# Mutating a minibinder against the short-chain dehydrogenase/reductase FabG

The starting design was a 68-residue minibinder that lay against FabG, a short-chain dehydrogenase/reductase, with three strands and a helix.

Target: MGARGLAVPAEIVDEQGPKYIAERAVKVFGRIDILVNNAGVYPTVAILDTELKSWRDMIAINVTAPFLMAKAVLPQMIEQGFGNIFNVSSGSALTYTEGHVGYATSKSALNTFSAFLAEEVRANGIAVNAWMPGLIQTDMNDYHGAEPSVVVPSVMWALAQTPDTFTGQVVRLRAFGDTWGPKA

Starting binder: MTPIERVLEAMLRASLEPSDSLRSLVVIVEYESASGERVTRIIKQPETESFLRDLREIFGDDLEVVPA

Predicted starting complex, target first:
């Protein structure tokens, strides 16, 4: 199977980086089918210890960047009549986690962005969904949580969906196969 | 695992690494789906050395890294 990768270092919290990325994707590959918005985990910080810069950074990377990336790719997806935007959120948007006021705020905003955008673009053949993983096994958490090989099938399933089958959803990983997924 | 599944696994692994940069490493992957259609995927990820290292291992000579 012929797979090619193009890695683009970019600043994506202003308009120029995302626009450049979308232009490169179209120039090199002729289309844009899927956007995955993922972000790193921020430290646990009590509200009185949260510096304004840290707060702003959480909004920038978790809300503004997905917005700018979506804005950059949507013209191409709309022209194609096909697209899938997948937003990696967090259960902290819905369930209290100590020290996550800023993080949870940003992910709750991402969930709302995702649901509203989905309605705006469904007639254009574009699905938009938010996915809230629980704890996933990595070397950062000493492999506590779900293995990536169990998690990846849920992501692959969501990426194969269209507005007619699955859009506008905010779902938890742990409910895959129950309230959403192949036999939901 | 297919290359795209390995990229997703690398993405999930890297998502827990600390980063104080607003820069991202955006990976654009073209691959053929099970139905034979070519699919272009954009993955936005915080820029980390571990993610870039994993991409080089997955793609080898089929990875191009665009200069900043």
């Amino acid at each position: 199977m012929g797979a090619r990768g193009l890695a683009v270092p970019a600043e994506i919290v202003d308009e120029q980086g995302p626009k450049y990325i979308a232009e490169r994707a179209v120039k090199v590959f002729g289309r844009i089918d899927i956007l995955v918005n993922n972000a790193g985990v921020y430290p646990t910080v009590a509200i009185l210890d949260t510096e304004l810069k840290s707060w702003r950074d959480m909004i920038a990377i978790n809300v503004t960047a997905p917005f700018l990336m979506a804005k950059a790719v949507l013209p191409q997806m709309i022209e194609q009549g096909f697209g899938n935007i997948f937003n990696v959120s967090s259960g902290s948007a819905l369930t209290y986690t100590e020290g996550h006021v800023g993080y949870a705020t940003s992910k709750s905003a991402l969930n709302t962005f995702s649901a509203f955008l989905a309605e705006e673009v469904r007639a254009n053949g574009i699905a938009v969904n938010a996915w809230m993983p629980g704890l996933i096994q990595t070397d950062m958490n000493d492999y506590h949580g779900a293995e990536p090989s169990v998690v990846v099938p849920s992501v692959m399933w969501a990426l194969a969906q269209t507005p007619d089958t699955f859009t506008g959803q905010v779902v938890r990983l742990r409910a895959f196969g129950d309230t959403w997924g192949p036999k939901a | 695992m297919t290359p795209i599944e390995r990229v997703l696994e690398a993405m999930l692994r890297a998502s827990l690494e600390p980063s104080d940069s607003l820069r991202s490493l955006v990976v654009i992957v073209e691959y053929e789906s099970a139905s034979g259609e070519r699919v272009t995927r954009i993955i936005k990820q915080p820029e980390t050395e571990s993610f870039l290292r994993d991409l080089r291992e997955i793609f080898g000579d089929d990875l191009e890294v665009v200069p900043a």

The binder's first and third strands hydrogen-bonded to the target backbone between R4 and A10, and its second strand paired with target residues D33 to N38. Its first helix rested on target W131, V151, V152, V155 and M156.

All structures and mutation effects here came from computer predictions, not measurements. Each mutant was compared with the baseline, meaning the best design up to that point.

## 1. L16R

Once L16R was in the sequence, predicted affinity was about the same. The leucine, on the binder's first helix, had packed on target T138. Arginine, whose long stem can also pack, kept that contact and reached target V41, to no clear benefit. Leucine stayed.

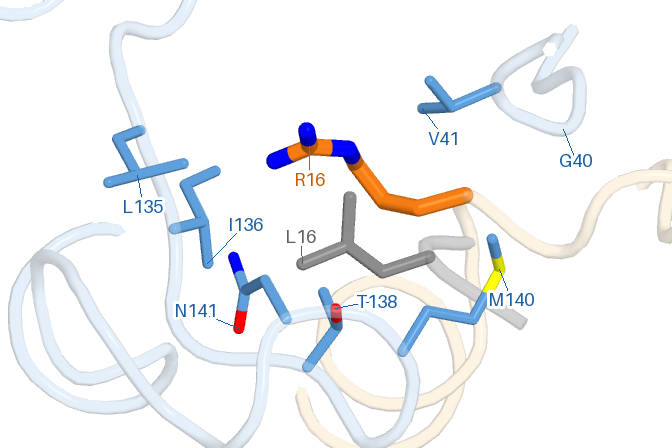
L16R near target V41, I136 and T138, with the old side chain gray, the new one orange and target residues blue. Each close-up shows one of several predicted models, with close polar atoms joined by dashes; only those that persist from model to model count as bonds in the text.

## 2. E47Y

With E47Y in place, the target was predicted to be engaged better than by the baseline. This loop glutamate had only grazed target P9, whereas tyrosine packed against it. Aromatic rings sit well on proline, a plausible source of the gain. The mutant became the baseline.

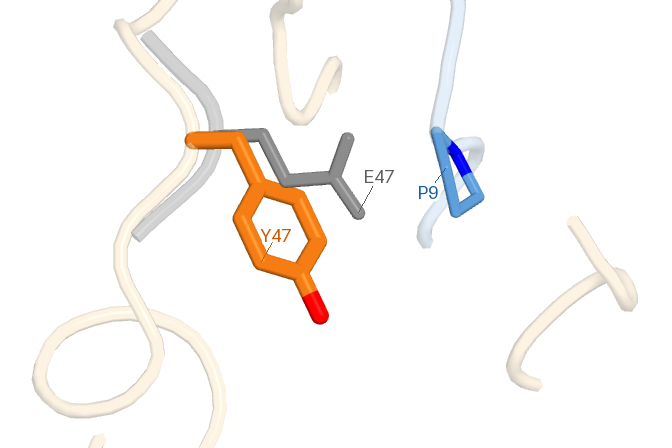
E47Y beside target P9.

## 3. V26D/P46R/P67D

The computed binding verdict for V26D/P46R/P67D was an improvement. On the first strand, aspartate kept the valine's backbone bond to target V8 and packing on I21. On the second, proline had packed on target A39, while arginine only brushed that loop. Position 67 had no lasting contact either way.

Elsewhere, binder L22 gained a backbone bond to target I12 and binder L16 packed on target I136. No single mutation could be credited, and all three were carried forward.

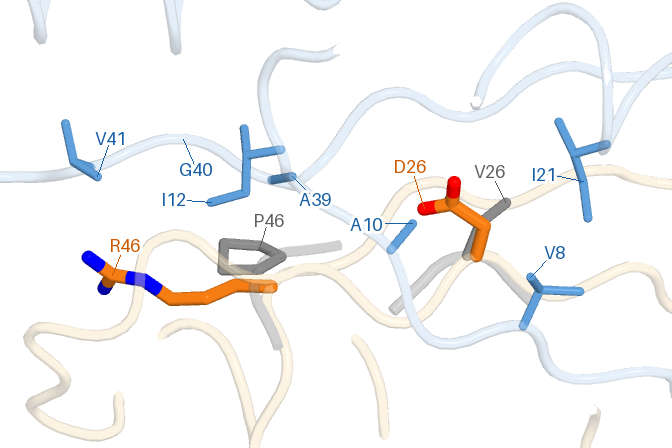
V26D and P46R with target V8, I21, A39 and G40.

## 4. L63F

Once L63F was introduced, expected affinity hardly moved. Leucine on the third strand had packed on target G5, and phenylalanine covered A7 as well, but binder V66 lost its contact with target V8. The larger ring apparently fitted without adding much, and was not kept.

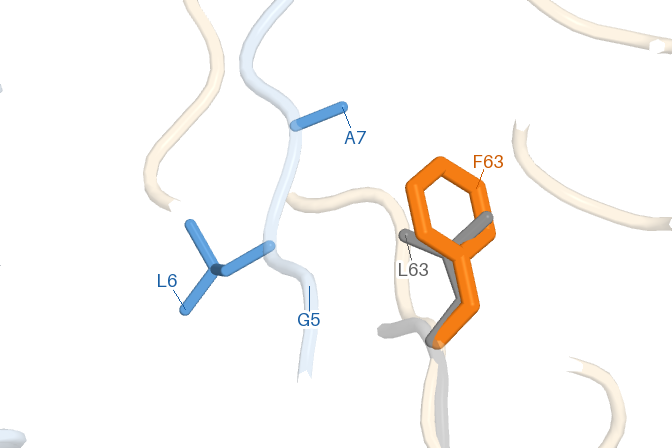
L63F over target G5, L6 and A7.

## 5. I4L

With I4L in place, modelled binding was worse than the baseline's. Isoleucine, early in the first helix, had barely reached target M156, and leucine packed on it. However, binder R38, T40 and R41 lost contacts with target G2, I32 and V36, respectively. The cost may have come from that second strand, though the link was unclear. Isoleucine stayed.

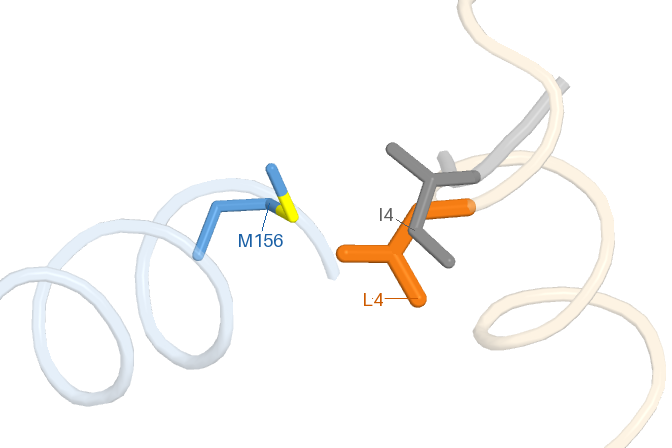
I4L next to target M156.

## 6. E30Q/K44Y/V65F

For E30Q/K44Y/V65F, the predicted verdict was weaker binding. Glutamine on the first strand gave up the salt bridge to target R4 and bonded to the backbone of F29. Tyrosine on the second strand lost lysine's hydrogen bond to the target E11 backbone, while adding packing on N37, A39, A65 and P66. Phenylalanine on the third packed on target A7 and P9, where valine had just skimmed A7.

The lost polar contacts may have outweighed the extra packing, but the effects could not be separated. The set was dropped.

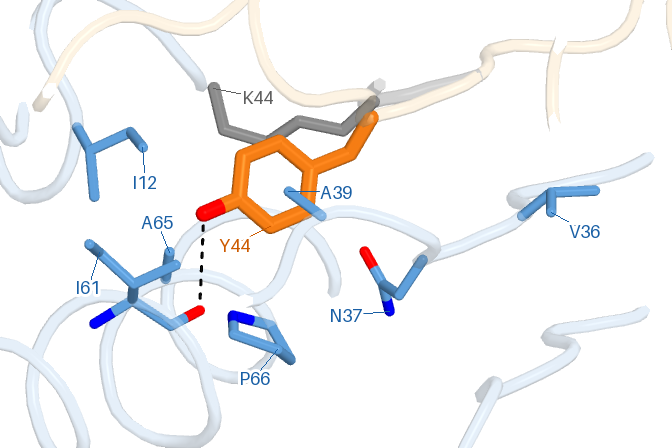
K44Y among target I12, N37, A39, A65 and P66.

## 7. L25F

Once L25F was in the binder, predicted affinity was much lower. Both side chains packed on target A7 and P9 from the first strand. Farther away, binder L8 traded target V152 for L159, and binder T40 lost target I32. The ring may have been too bulky and shifted the binder, although the contacts alone did not explain so large a drop. Leucine was retained.

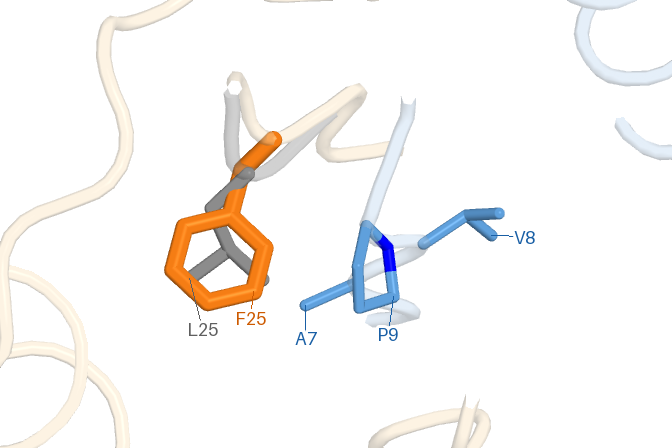
L25F against target A7, V8 and P9.

## 8. E30A/D62N/E64K

With E30A/D62N/E64K in place, the target was expected to be held less well. All three positions kept their backbone bonds to the target's R4 to A7 stretch, but alanine could not form the salt bridge to R4. The set also removed three negative charges and added a positive one near target R4 and R24, which probably suited those arginines poorly. No one mutation could be blamed, and none was kept.

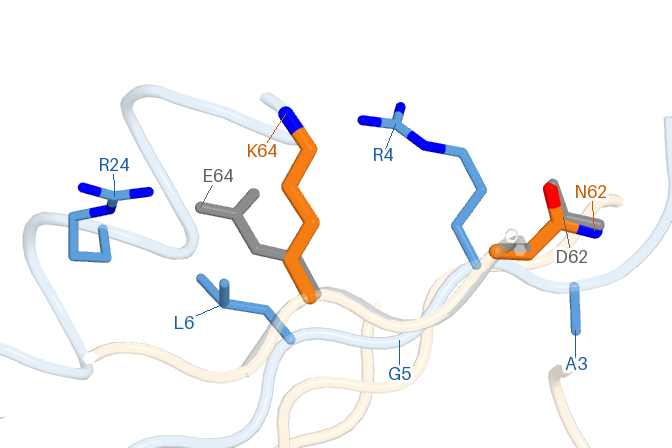
E64K and D62N near target R4, G5, L6 and R24.

## 9. I42G

The modelled verdict on I42G was far weaker binding. From the second strand, isoleucine had packed into a hydrophobic patch formed by target I21, A25, I32 and L35. Glycine kept the backbone bonds to target I34 and V36 but lost all that packing. It likely left a cavity and, being flexible, may have loosened the strand too. Isoleucine remained.

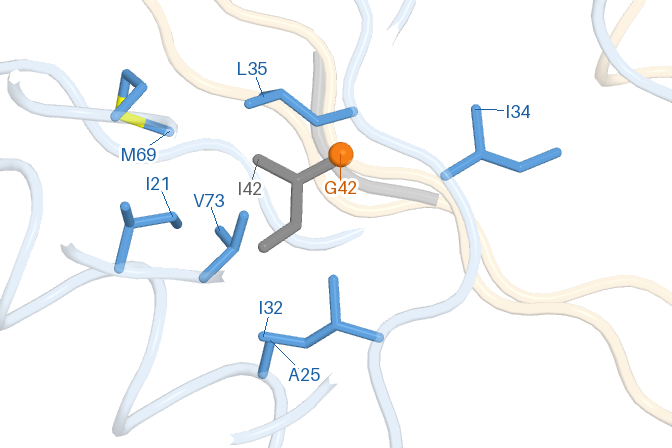
I42G facing target I21, A25, I32 and L35.

## 10. E9V

Once E9V was made, computed affinity was essentially unchanged. Glutamate on the first helix had packed on target P148 and S149, while the shorter valine only grazed P148 and V152. Those glutamate contacts therefore seemed to matter little. The baseline stood.

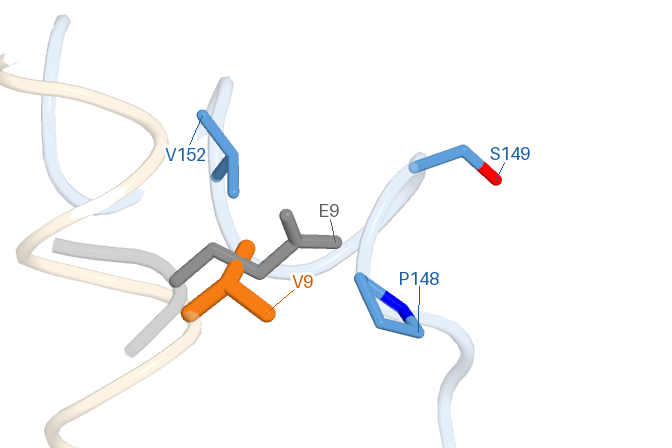
E9V near target P148, S149 and V152.

## 11. L12F/L22M/F59Y

With L12F/L22M/F59Y in place, predicted engagement fell below the baseline's. In the first helix, phenylalanine kept leucine's contacts with target W131 and V151 but exchanged P148 for V155. The loop methionine kept the backbone bond to target I12 and added packing on I61. In the second helix, tyrosine held target A3 and R4 but lost G5.

Larger side chains may have disturbed an already close fit, though none was tested alone. All were discarded.

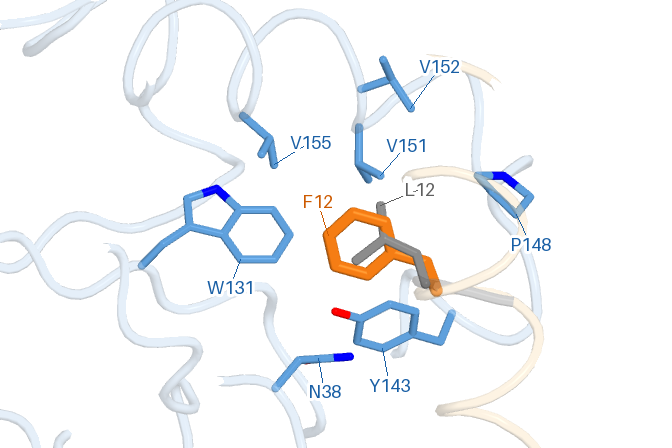
L12F among target W131, P148, V151 and V155.

## 12. V39R

For V39R, the expected binding held steady. Valine on the second strand had packed on target D33. Arginine added a salt bridge to it and packed on target F82, but also came close to target R31. Attraction and repulsion may have cancelled out, and valine stayed.

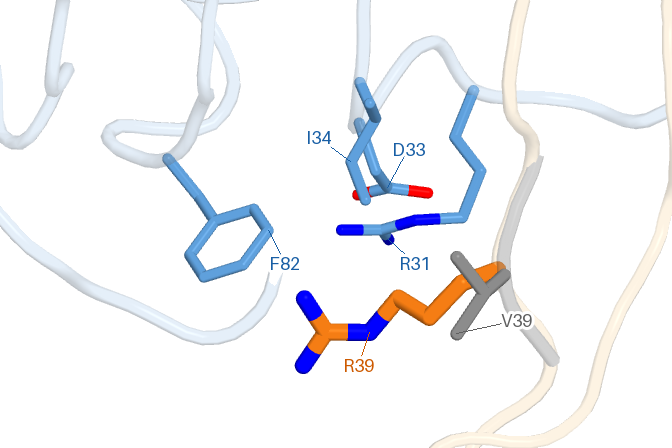
V39R with target R31, D33 and F82.

## 13. R13M

Once R13M was in the sequence, modelled affinity was about level. Methionine packed on target P148, which this first-helix arginine had scarcely touched, while binder L16 lost target I136. It looked like an even trade, and was not carried forward.

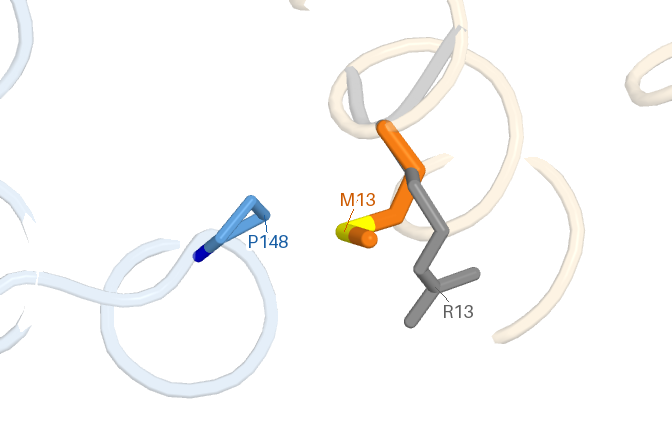
R13M beside target P148.

## 14. R41I

With R41I in place, the target was predicted to be bound better than by the baseline. Both residues packed on target I34 and V36 from the second strand. Isoleucine probably suited them better because it brings no charge to a greasy surface and, being beta-branched, favors a strand. Binder L8 also gained packing on target L159, and binder R13 formed a salt bridge with target E147. This became the baseline.

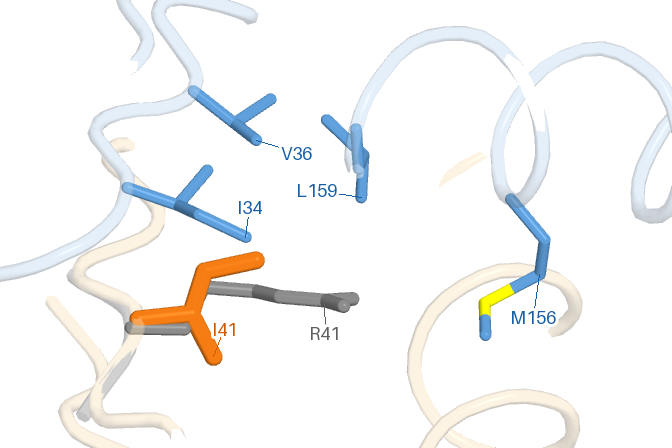
R41I with target I34, V36, M156 and L159.

## 15. E30I

The computed verdict on E30I was no real change. Isoleucine kept the first strand's backbone bond to target R4 and its packing on F29. The glutamate's salt bridge was already absent from this baseline, so there may have been little to lose. Its charge was not essential here, a reason for caution in blaming position 30 for mutants 6 and 8. Glutamate stayed.

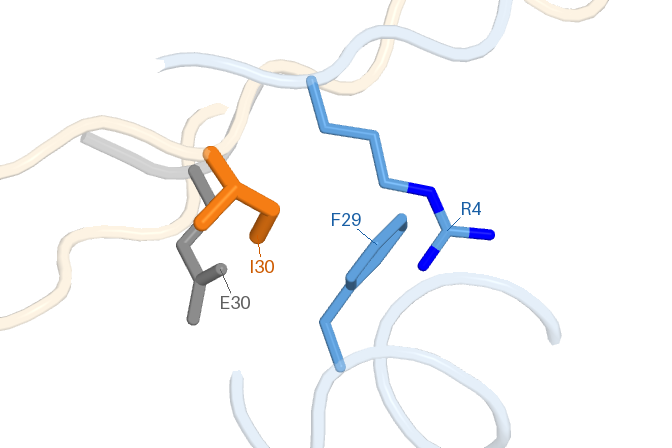
E30I next to target R4 and F29.

## The best design and what the target wants

The best design was mutant 14, carrying V26D/R41I/P46R/E47Y/P67D, and it was predicted to bind far better than the start, with a confidently modelled interface.

Final binder: MTPIERVLEAMLRASLEPSDSLRSLDVIVEYESASGERVTIIIKQRYTESFLRDLREIFGDDLEVVDA

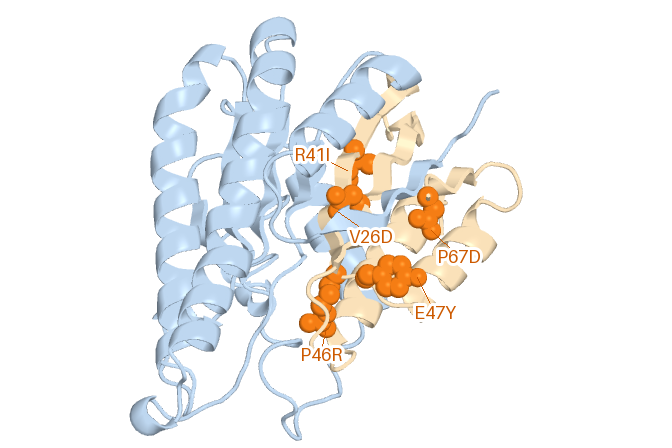
The final complex, with the target pale blue, the binder pale orange and side chains that differ from the start as orange spheres.

The predictions favored a binder whose strands paired with the target backbone along R4 to A10 and D33 to A39, backed by well-fitted hydrophobic side chains. The clearest needs were on the second strand: isoleucine at binder position 42 for target I21, A25, I32 and L35, and isoleucine over arginine at 41 for target I34 and V36. Around target P9, they favored leucine at binder 25 and tyrosine at 47, although the tyrosine's contact did not persist in the final model. Binder L8 and L12 supplied nonpolar packing on target W131 and V151 to L159, and isoleucine was preferred to leucine at binder 4.

Binder positions 9, 13, 16, 30, 39 and 63 tolerated the single substitutions tried. The predictions argued most strongly against removing the side chain at 42 or putting a bulky ring at 25, and more tentatively against stripping negative charge near target R4 and R24. Added contacts alone often brought no predicted gain.